Q: A tryptophan sits beside a glutamate-rich stretch of helix on my target, a helix-turn-helix transcriptional regulator from Comamonadaceae. The target sequence is: MPESFQDAQQAILQRLDTVTHALVALARIAGARLTRTQMCERLGVTSHTITYRVRRGDLPKPGADGRWLLAELIEWESHIG

My starting binder is an antibody Fv: VH: QVQLVQSGAEVKKPGSSVKVSCKASGGSFLFTPAHWVRQAPGQGLEYLGYILPKYGDTNYNEKFKGRVTITADKSTSTAYMELSSLRSEDTAVYYCARFVLLRDGSEKAYWGQGTMVTVSS VL: DVVMTQSPLSLPVTLGQPASISCRSSQSLLAPDGNTALYWFQQRPGQSPRRLIYKASIRDSGVPDRFSGSGSGTDFTLKISRVEAEDVGVYYCMQELDALLTFGQGTKLEIK

Modelled complex:
Amino acid sequence: MPESFQDAQQAILQRLDTVTHALVALARIAGARLTRTQMCERLGVTSHTITYRVRRGDLPKPGADGRWLLAELIEWESHIG
Amino acid sequence: QVQLVQSGAEVKKPGSSVKVSCKASGGSFLFTPAHWVRQAPGQGLEYLGYILPKYGDTNYNEKFKGRVTITADKSTSTAYMELSSLRSEDTAVYYCARFVLLRDGSEKAYWGQGTMVTVSS
Amino acid sequence: DVVMTQSPLSLPVTLGQPASISCRSSQSLLAPDGNTALYWFQQRPGQSPRRLIYKASIRDSGVPDRFSGSGSGTDFTLKISRVEAEDVGVYYCMQELDALLTFGQGTKLEIK
């Protein structure tokens, strides 16, 4: 397998990590939060499924106001692949 | 390439406490639960509880309420299980387990090597 | 608590023959997302448990295709189409519908 192909793959992966870190940083500065309705829309699932996944630890926990930090959600999404 | 490494075997006297560690390497420590399960000699698997390391939230099997405490140290990627007021029936191998989604999209279950805790006079 | 009941608890099998292990839950394991929260684990002698099947029927990576899971609701089955010597061990079903996990009693598979 040519080394230039593997080098291109590594460069793409590094750029994706950099974009992800930048998105998390911007979301953190903005302090953006998602409502339960917005979570359902983003994930394409019902509210009951959101509650179930949070209970299992399969989804980030909402804050005391019942909303999710966007920065945390993006960070979580980057870890599940 | 997720690996769970537990602390070494312990011999304890009745009435004392034990704290078993489980260090995670590779994969996501913060965003998946750390589960604790035990197995007495010749017996089946018995669930103790879990922690969500990002938040510190715990949930325990009611059988162990008041005696079990599960914690996590984010900086070292290590989960701990402490069992107090030990009795001879607490003699068991204690396992930590994590069910993780890997970066390549596959889902894997990982178990630590187990920690033998022997409670005897 | 969701009670998990396995049968048989002891399963001697002739090498090369099929094996079947039953697991029953005290309530439906159908989750709100449409998946079935039922898992099968294998524990070989002297080893930590290893997951074989998740979501009732999906084989974990690296698990031979002679292992299969089936069932829905409250009744589940793990099948081994042709038992090999390396399959000796204890098999557990487990539910993950609620926040706390529960296991069946285990089925000890032995070569006869």
């Amino acid at each position: 397998m040519p080394e230039s192909f593997q080098d291109a793959q590594q460069a793409i992966l590094q750029r994706l990590d950099t974009v992800t870190h930048a998105l998390v940083a911007l979301a953190r500065i903005a302090g953006a939060r998602l409502t339960r309705t917005q979570m359902c829309e983003r994930l394409g699932v019902t509210s009951h499924t959101i509650t179930y996944r949070v209970r299992r630890g399969d989804l980030p926990k909402p804050g005391a106001d019942g909303r999710w930090l966007l920065a945390e959600l993006i960070e979580w999404e980057s870890h599940i692949g | 390439q997720v690996q769970l490494v537990q602390s070494g075997a312990e011999v304890k006297k009745p009435g004392s406490s034990v704290k078993v560690s489980c260090k995670a390497s590779g994969g996501s420590f913060l965003f998946t639960p750390a589960h604790w399960v035990r197995q007495a000699p010749g017996q089946g698997l018995e669930y103790l509880g879990y922690i969500l390391p990002k938040y510190g939230d715990t949930n325990y099997n009611e059988k162990f309420k008041g005696r079990v405490t599960i914690t996590a140290d984010k900086s070292t990627s290590t989960a701990y299980m402490e069992l107090s007021s030990l009795r001879s029936e607490d003699t068991a191998v204690y396992y930590c387990a994590r069910f993780v989604l890997l970066r390549d999209g596959s889902e894997k279950a990982y178990w630590g090597q187990g920690t033998m805790v022997t409670v005897s006079s | 608590d969701v009670v998990m009941t396995q049968s048989p608890l002891s399963l001697p099998v002739t090498l090369g023959q099929p094996a079947s292990i039953s697991c029953r839950s005290s309530q439906s394991l159908l989750a709100p997302d449409g998946n079935t929260a039922l898992y099968w684990f294998q524990q070989r002698p002297g080893q930590s448990p290893r997951r074989l099947i998740y979501k009732a029927s999906i084989r974990d990576s690296g698990v031979p295709d002679r292992f299969s899971g089936s069932g829905s609701g409250t009744d589940f089955t793990l099948k081994i189409s042709r038992v090999e010597a390396e399959d000796v061990g204890v098999y557990y079903c487990m539910q993950e519908l609620d926040a706390l996990l529960t296991f069946g009693q285990g089925t000890k598979l032995e070569i006869k």

With each chain numbered sequentially, how do they meet?

A: That tryptophan, target W76, lies against heavy F31. CDR-H2 reaches target P60, K61 and E72, while the light chain covers the helix from target H48 to R56. All structures and effects here are computed rather than measured, with a model judging each predicted interface. The best design so far serves as the parent for each variant.

Q: Before I order light A37M/A99S, does it hurt binding?

A: No, it is predicted to be essentially neutral, so the parent stays. In CDR-L3, light S99 gains packing and a hydrogen bond to the backbone of target R56, while light M37 in CDR-L1 only grazes the target. Heavy-chain contacts are both gained and lost, so the changes may cancel.

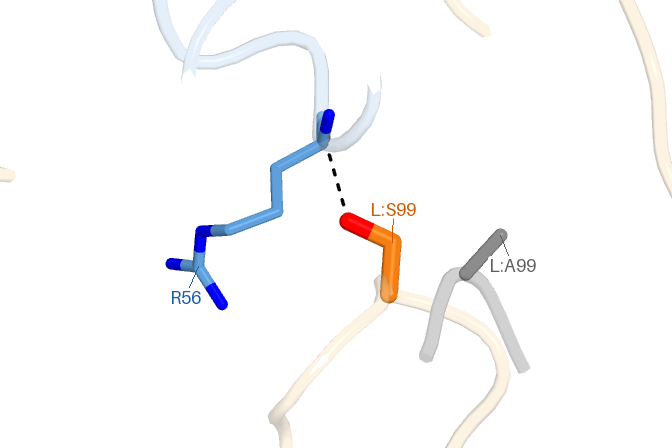
Light A99S near target R56, with the old binder laid onto the new pose; close-ups show old side chains in gray, new ones in orange and target residues in blue. The close-ups each come from a single predicted structure, whose polar contacts are dashed; the discussion ignores those that don't recur across predictions.

Q: How does heavy Y55L with light P32Y affect the bound state?

A: The modelled bound state is greatly destabilised. In the parent, heavy Y55 in CDR-H2 rests on target P60, K61 and E72, hydrogen bonding to E72 and the K61 backbone. Light P32 in CDR-L1 fits against target H48 and Y52. Leucine's side chain cannot make those hydrogen bonds, but the variant cannot be placed reliably, and either mutation could be responsible.

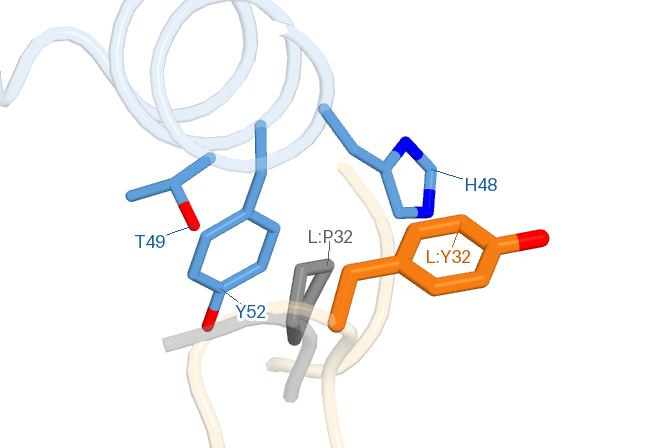
Light P32Y near target H48, T49 and Y52, with the variant laid onto the earlier design's pose.

Q: Is the heavy F31A/Y55A variant a stronger binder?

A: No, it is predicted to be far weaker. Alanine removes both the CDR-H1 ring that covers target E72, E75 and W76 and the hydrogen-bonding ring of heavy Y55. No dependable pose emerges. Lost aromatic surface is a plausible cause, though each ring's share is unknown.

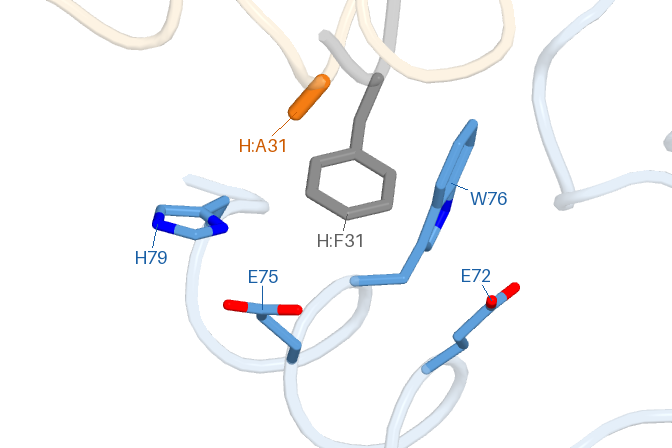
Heavy F31A beside target E72, E75, W76 and H79.

Q: Describe the change in predicted affinity from heavy Y55N/D57W.

A: Predicted affinity falls. Heavy D57, also in CDR-H2, forms a salt bridge with target K61 that tryptophan cannot keep, and asparagine lacks the reach and flat face of heavy Y55. Both losses may matter, but the variant's placement is too uncertain to show new contacts.

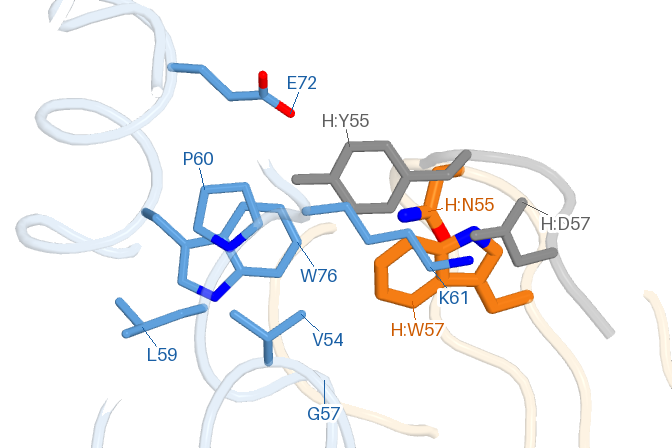
Heavy Y55N/D57W with target residues including P60, K61 and E72.

Q: Does heavy L52Y disrupt association with the target?

A: No, predicted association is promoted, and this variant becomes the parent. The CDR-H2 leucine only brushes target G57. Tyrosine reaches further, lying against target G57 and K61 and hydrogen bonding to the L59 backbone. This mutation stands alone, so it earns the credit, probably because a ring with a polar tip suits a loop with accessible backbone.

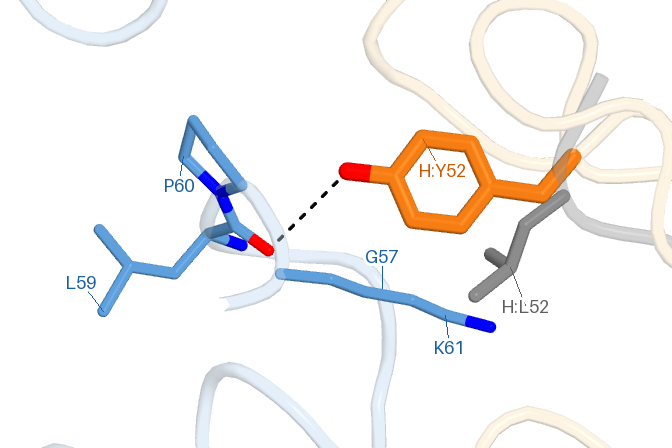
Heavy L52Y beside target G57, L59, P60 and K61.

Q: If I order heavy P33L with light A31G, does binding suffer?

A: No, predicted binding improves, and both mutations carry forward. Heavy L33 in CDR-H1 rests on target G57 as the proline does, while light G31 in CDR-L1 gives up most of the packing on target Y52. Elsewhere, heavy R103 gains a hydrogen bond to the target G81 backbone, and heavy D57 settles against target K61. The mutated residues' own contacts do not explain the gain.

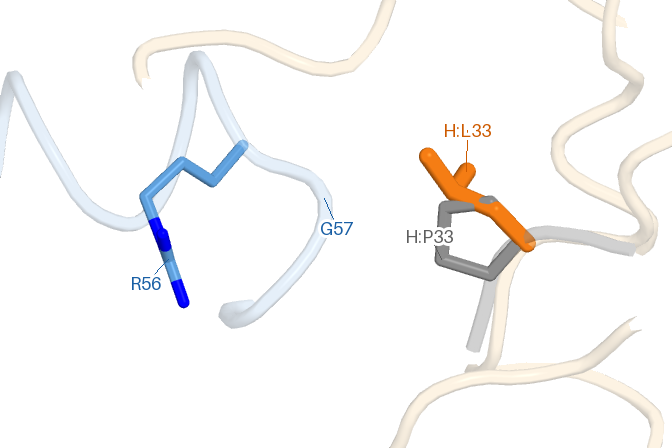
Heavy P33L next to target R56 and G57.

Q: How would you characterise the impact of heavy Y52I on the bound state?

A: It is strongly destabilised in the prediction. Isoleucine loses the hydrogen bond to the target L59 backbone and hardly reaches K61, and neighbouring heavy Y55 loses its contact with target P60. Leucine and isoleucine both trail tyrosine here, suggesting that hydrophobicity is not enough without length and a hydroxyl.

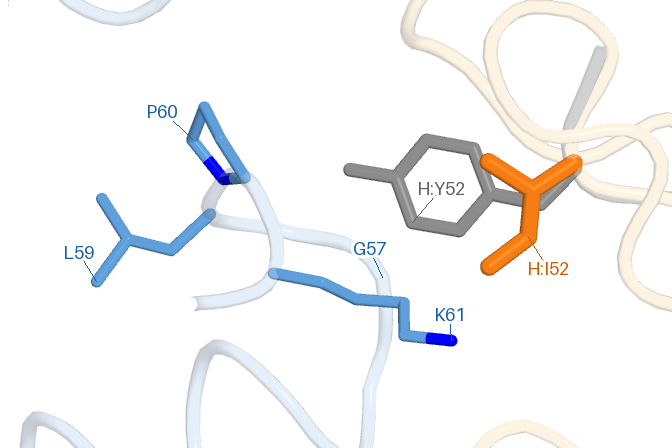
Heavy Y52I beside target G57, L59, P60 and K61.

Q: Does heavy D57K with light D98F make a stronger binder?

A: No, a much weaker one is predicted. The salt bridge from heavy D57 to target K61 disappears, leaving one lysine near another. In CDR-L3, light D98 lies against target R55, which phenylalanine scarcely meets. Both mutations remove an acid beside a basic target residue, which may explain their joint cost.

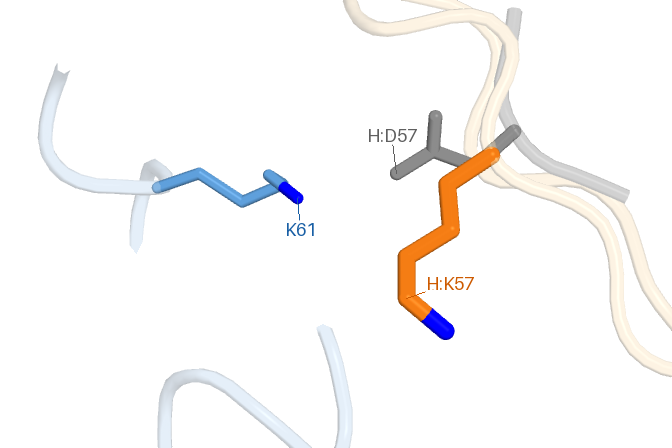
Heavy D57K near target K61.

Q: What happens to predicted affinity with light P32T/A99E?

A: It falls sharply. Threonine keeps little of the proline's contact with target H48 and Y52, although light E99 gains packing against target R55. Heavy R103 also loses its hydrogen bonds to the backbone of target I80 and G81, so the disturbance seems to spread beyond the light chain.

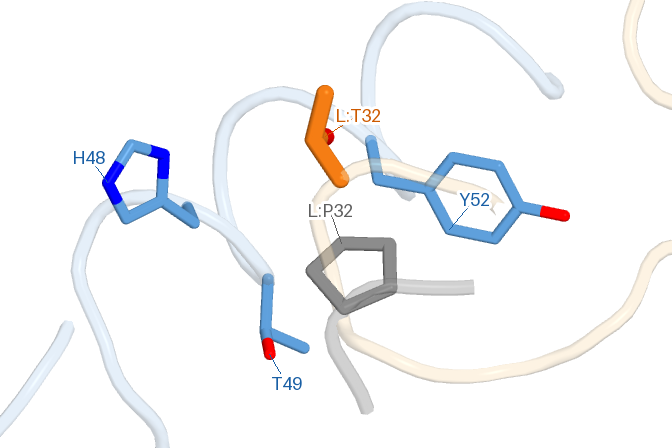
Light P32T beside target H48, T49 and Y52.

Q: Before heavy E107Y with light P32L goes on the order sheet, does it hurt binding?

A: Yes, predicted binding suffers. In CDR-H3, heavy E107 trades its salt bridge with target R56 for tyrosine's packing and hydrogen bonds to R56 and D58. Light L32 keeps contact with target Y52 but loses H48. The new hydrogen bonds apparently do not repay the losses.

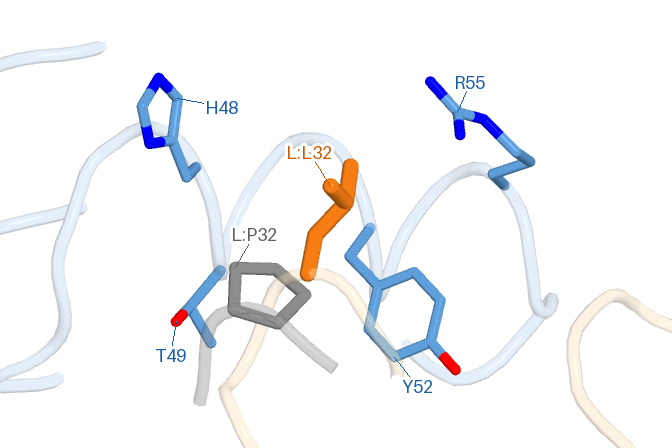
Light P32L near target H48, T49, Y52 and R55.

Q: Is association disrupted by heavy F31L with light D33K?

A: Yes, severely, according to the prediction. In the parent, heavy F31 spans target P60, E72, E75 and W76, and light D33 in CDR-L1 touches target T49 and Y52. Leucine may cover the broad patch poorly, and lysine brings positive charge toward an arginine-rich helix. Without a trustworthy pose, both ideas remain conjecture.

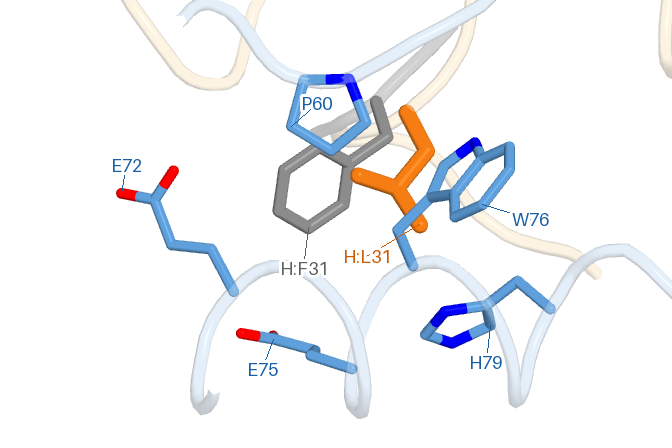
Heavy F31L near target P60, E72, E75, W76 and H79, with the variant laid onto the earlier design's pose.

Q: What does light E96R/L97D do to the bound state?

A: The computed bound state is stabilised, making this CDR-L3 variant the parent. Light E96 sits near a like charge, target D58. Arginine turns that into a salt bridge and keeps the backbone hydrogen bond to target R56, despite now sharing its charge. Light D97 replaces a loosely touching leucine, hydrogen bonding to target Y52 and, through its backbone, to R55. Better polar pairing plausibly outweighs packing lost at light D33 and D98, though neither mutation is isolated.

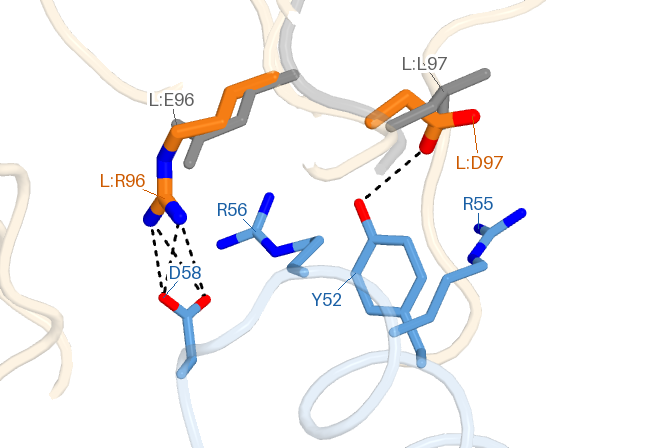
Light E96R/L97D among target Y52, R55, R56 and D58.

Q: Is heavy F31R/Y55K a stronger binder?

A: No, it is expected to be weaker. Heavy R31 keeps target W76 and hydrogen bonds to H79, but leaves P60, E72 and E75. Heavy K55 forms a salt bridge with target E72 while giving up P60 and K61, and heavy Y52 also loses its hold on that loop. Complementary charge seems a poor substitute for these rings.

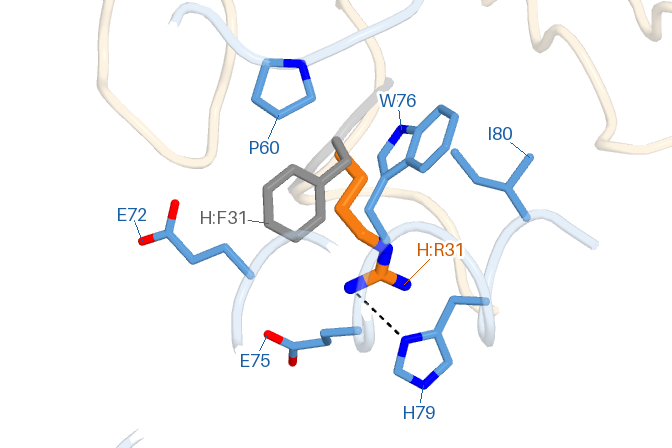
Heavy F31R with target P60, E72, E75, W76, H79 and I80.

Q: How does predicted affinity change with light P32S/D60A?

A: It holds about steady, and the parent is kept. Serine preserves the packing on target H48 and Y52, while light position 60, in CDR-L2, makes no consistent target contact with either side chain. Proline therefore appears replaceable at light 32, at least in this setting.

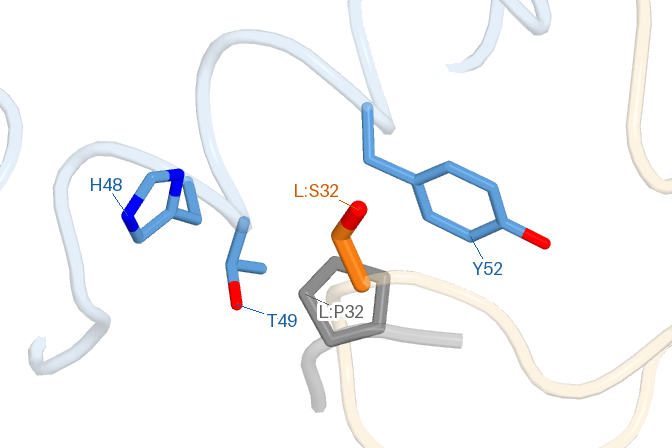
Light P32S beside target H48, T49 and Y52.

Q: Does heavy F31Y with light D97E disrupt association?

A: No, modelled association is essentially unaffected, so the parent stays. Heavy Y31 retains the phenylalanine's packing and adds a hydrogen bond to target E75. Light E97 exchanges the hydrogen bond to target Y52 for a salt bridge with R55, while heavy K54 loses its bridge to target E72. These trades may roughly balance.

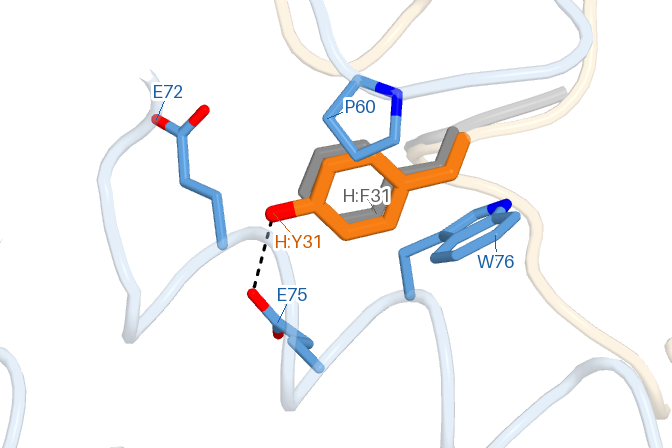
Heavy F31Y beside target P60, E72, E75 and W76.

Q: Which design comes out best overall?

A: The one carrying heavy P33L/L52Y and light A31G/E96R/L97D. It is predicted to bind far better than the start, with a confidently modelled interface. Its sequence is: VH: QVQLVQSGAEVKKPGSSVKVSCKASGGSFLFTLAHWVRQAPGQGLEYLGYIYPKYGDTNYNEKFKGRVTITADKSTSTAYMELSSLRSEDTAVYYCARFVLLRDGSEKAYWGQGTMVTVSS VL: DVVMTQSPLSLPVTLGQPASISCRSSQSLLGPDGNTALYWFQQRPGQSPRRLIYKASIRDSGVPDRFSGSGSGTDFTLKISRVEAEDVGVYYCMQRDDALLTFGQGTKLEIK

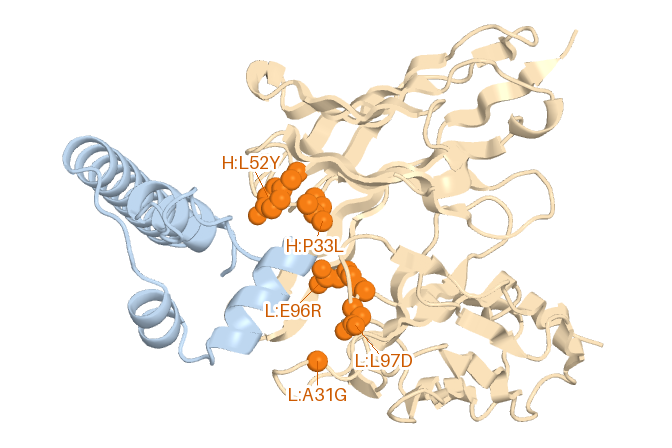
The whole final complex, with the target pale blue, the binder pale orange and side chains that differ from the start as orange spheres.

Q: What does this target want from a binder?

A: The predictions favor aromatic rings on the heavy chain: phenylalanine or tyrosine at 31 against target W76, and tyrosines at 52 and 55 that pack along the target's G57 to K61 loop and hydrogen bond to its backbone. The evidence is cleanest for heavy 52, the only position changed alone.

Around the rings, they favor locally matched polar groups: heavy D57 with target K61, heavy E107 with target R56, light R96 with target D58, and an acid at light 97 near target Y52 and R55. Light 32 suits a compact proline or serine touching both target H48 and Y52.

They disfavor aliphatic residues at heavy 52. Judging from paired mutations only, they also argue against removing the other rings, even for a complementary charge, putting lysine opposite target K61, or placing threonine, leucine or tyrosine at light 32.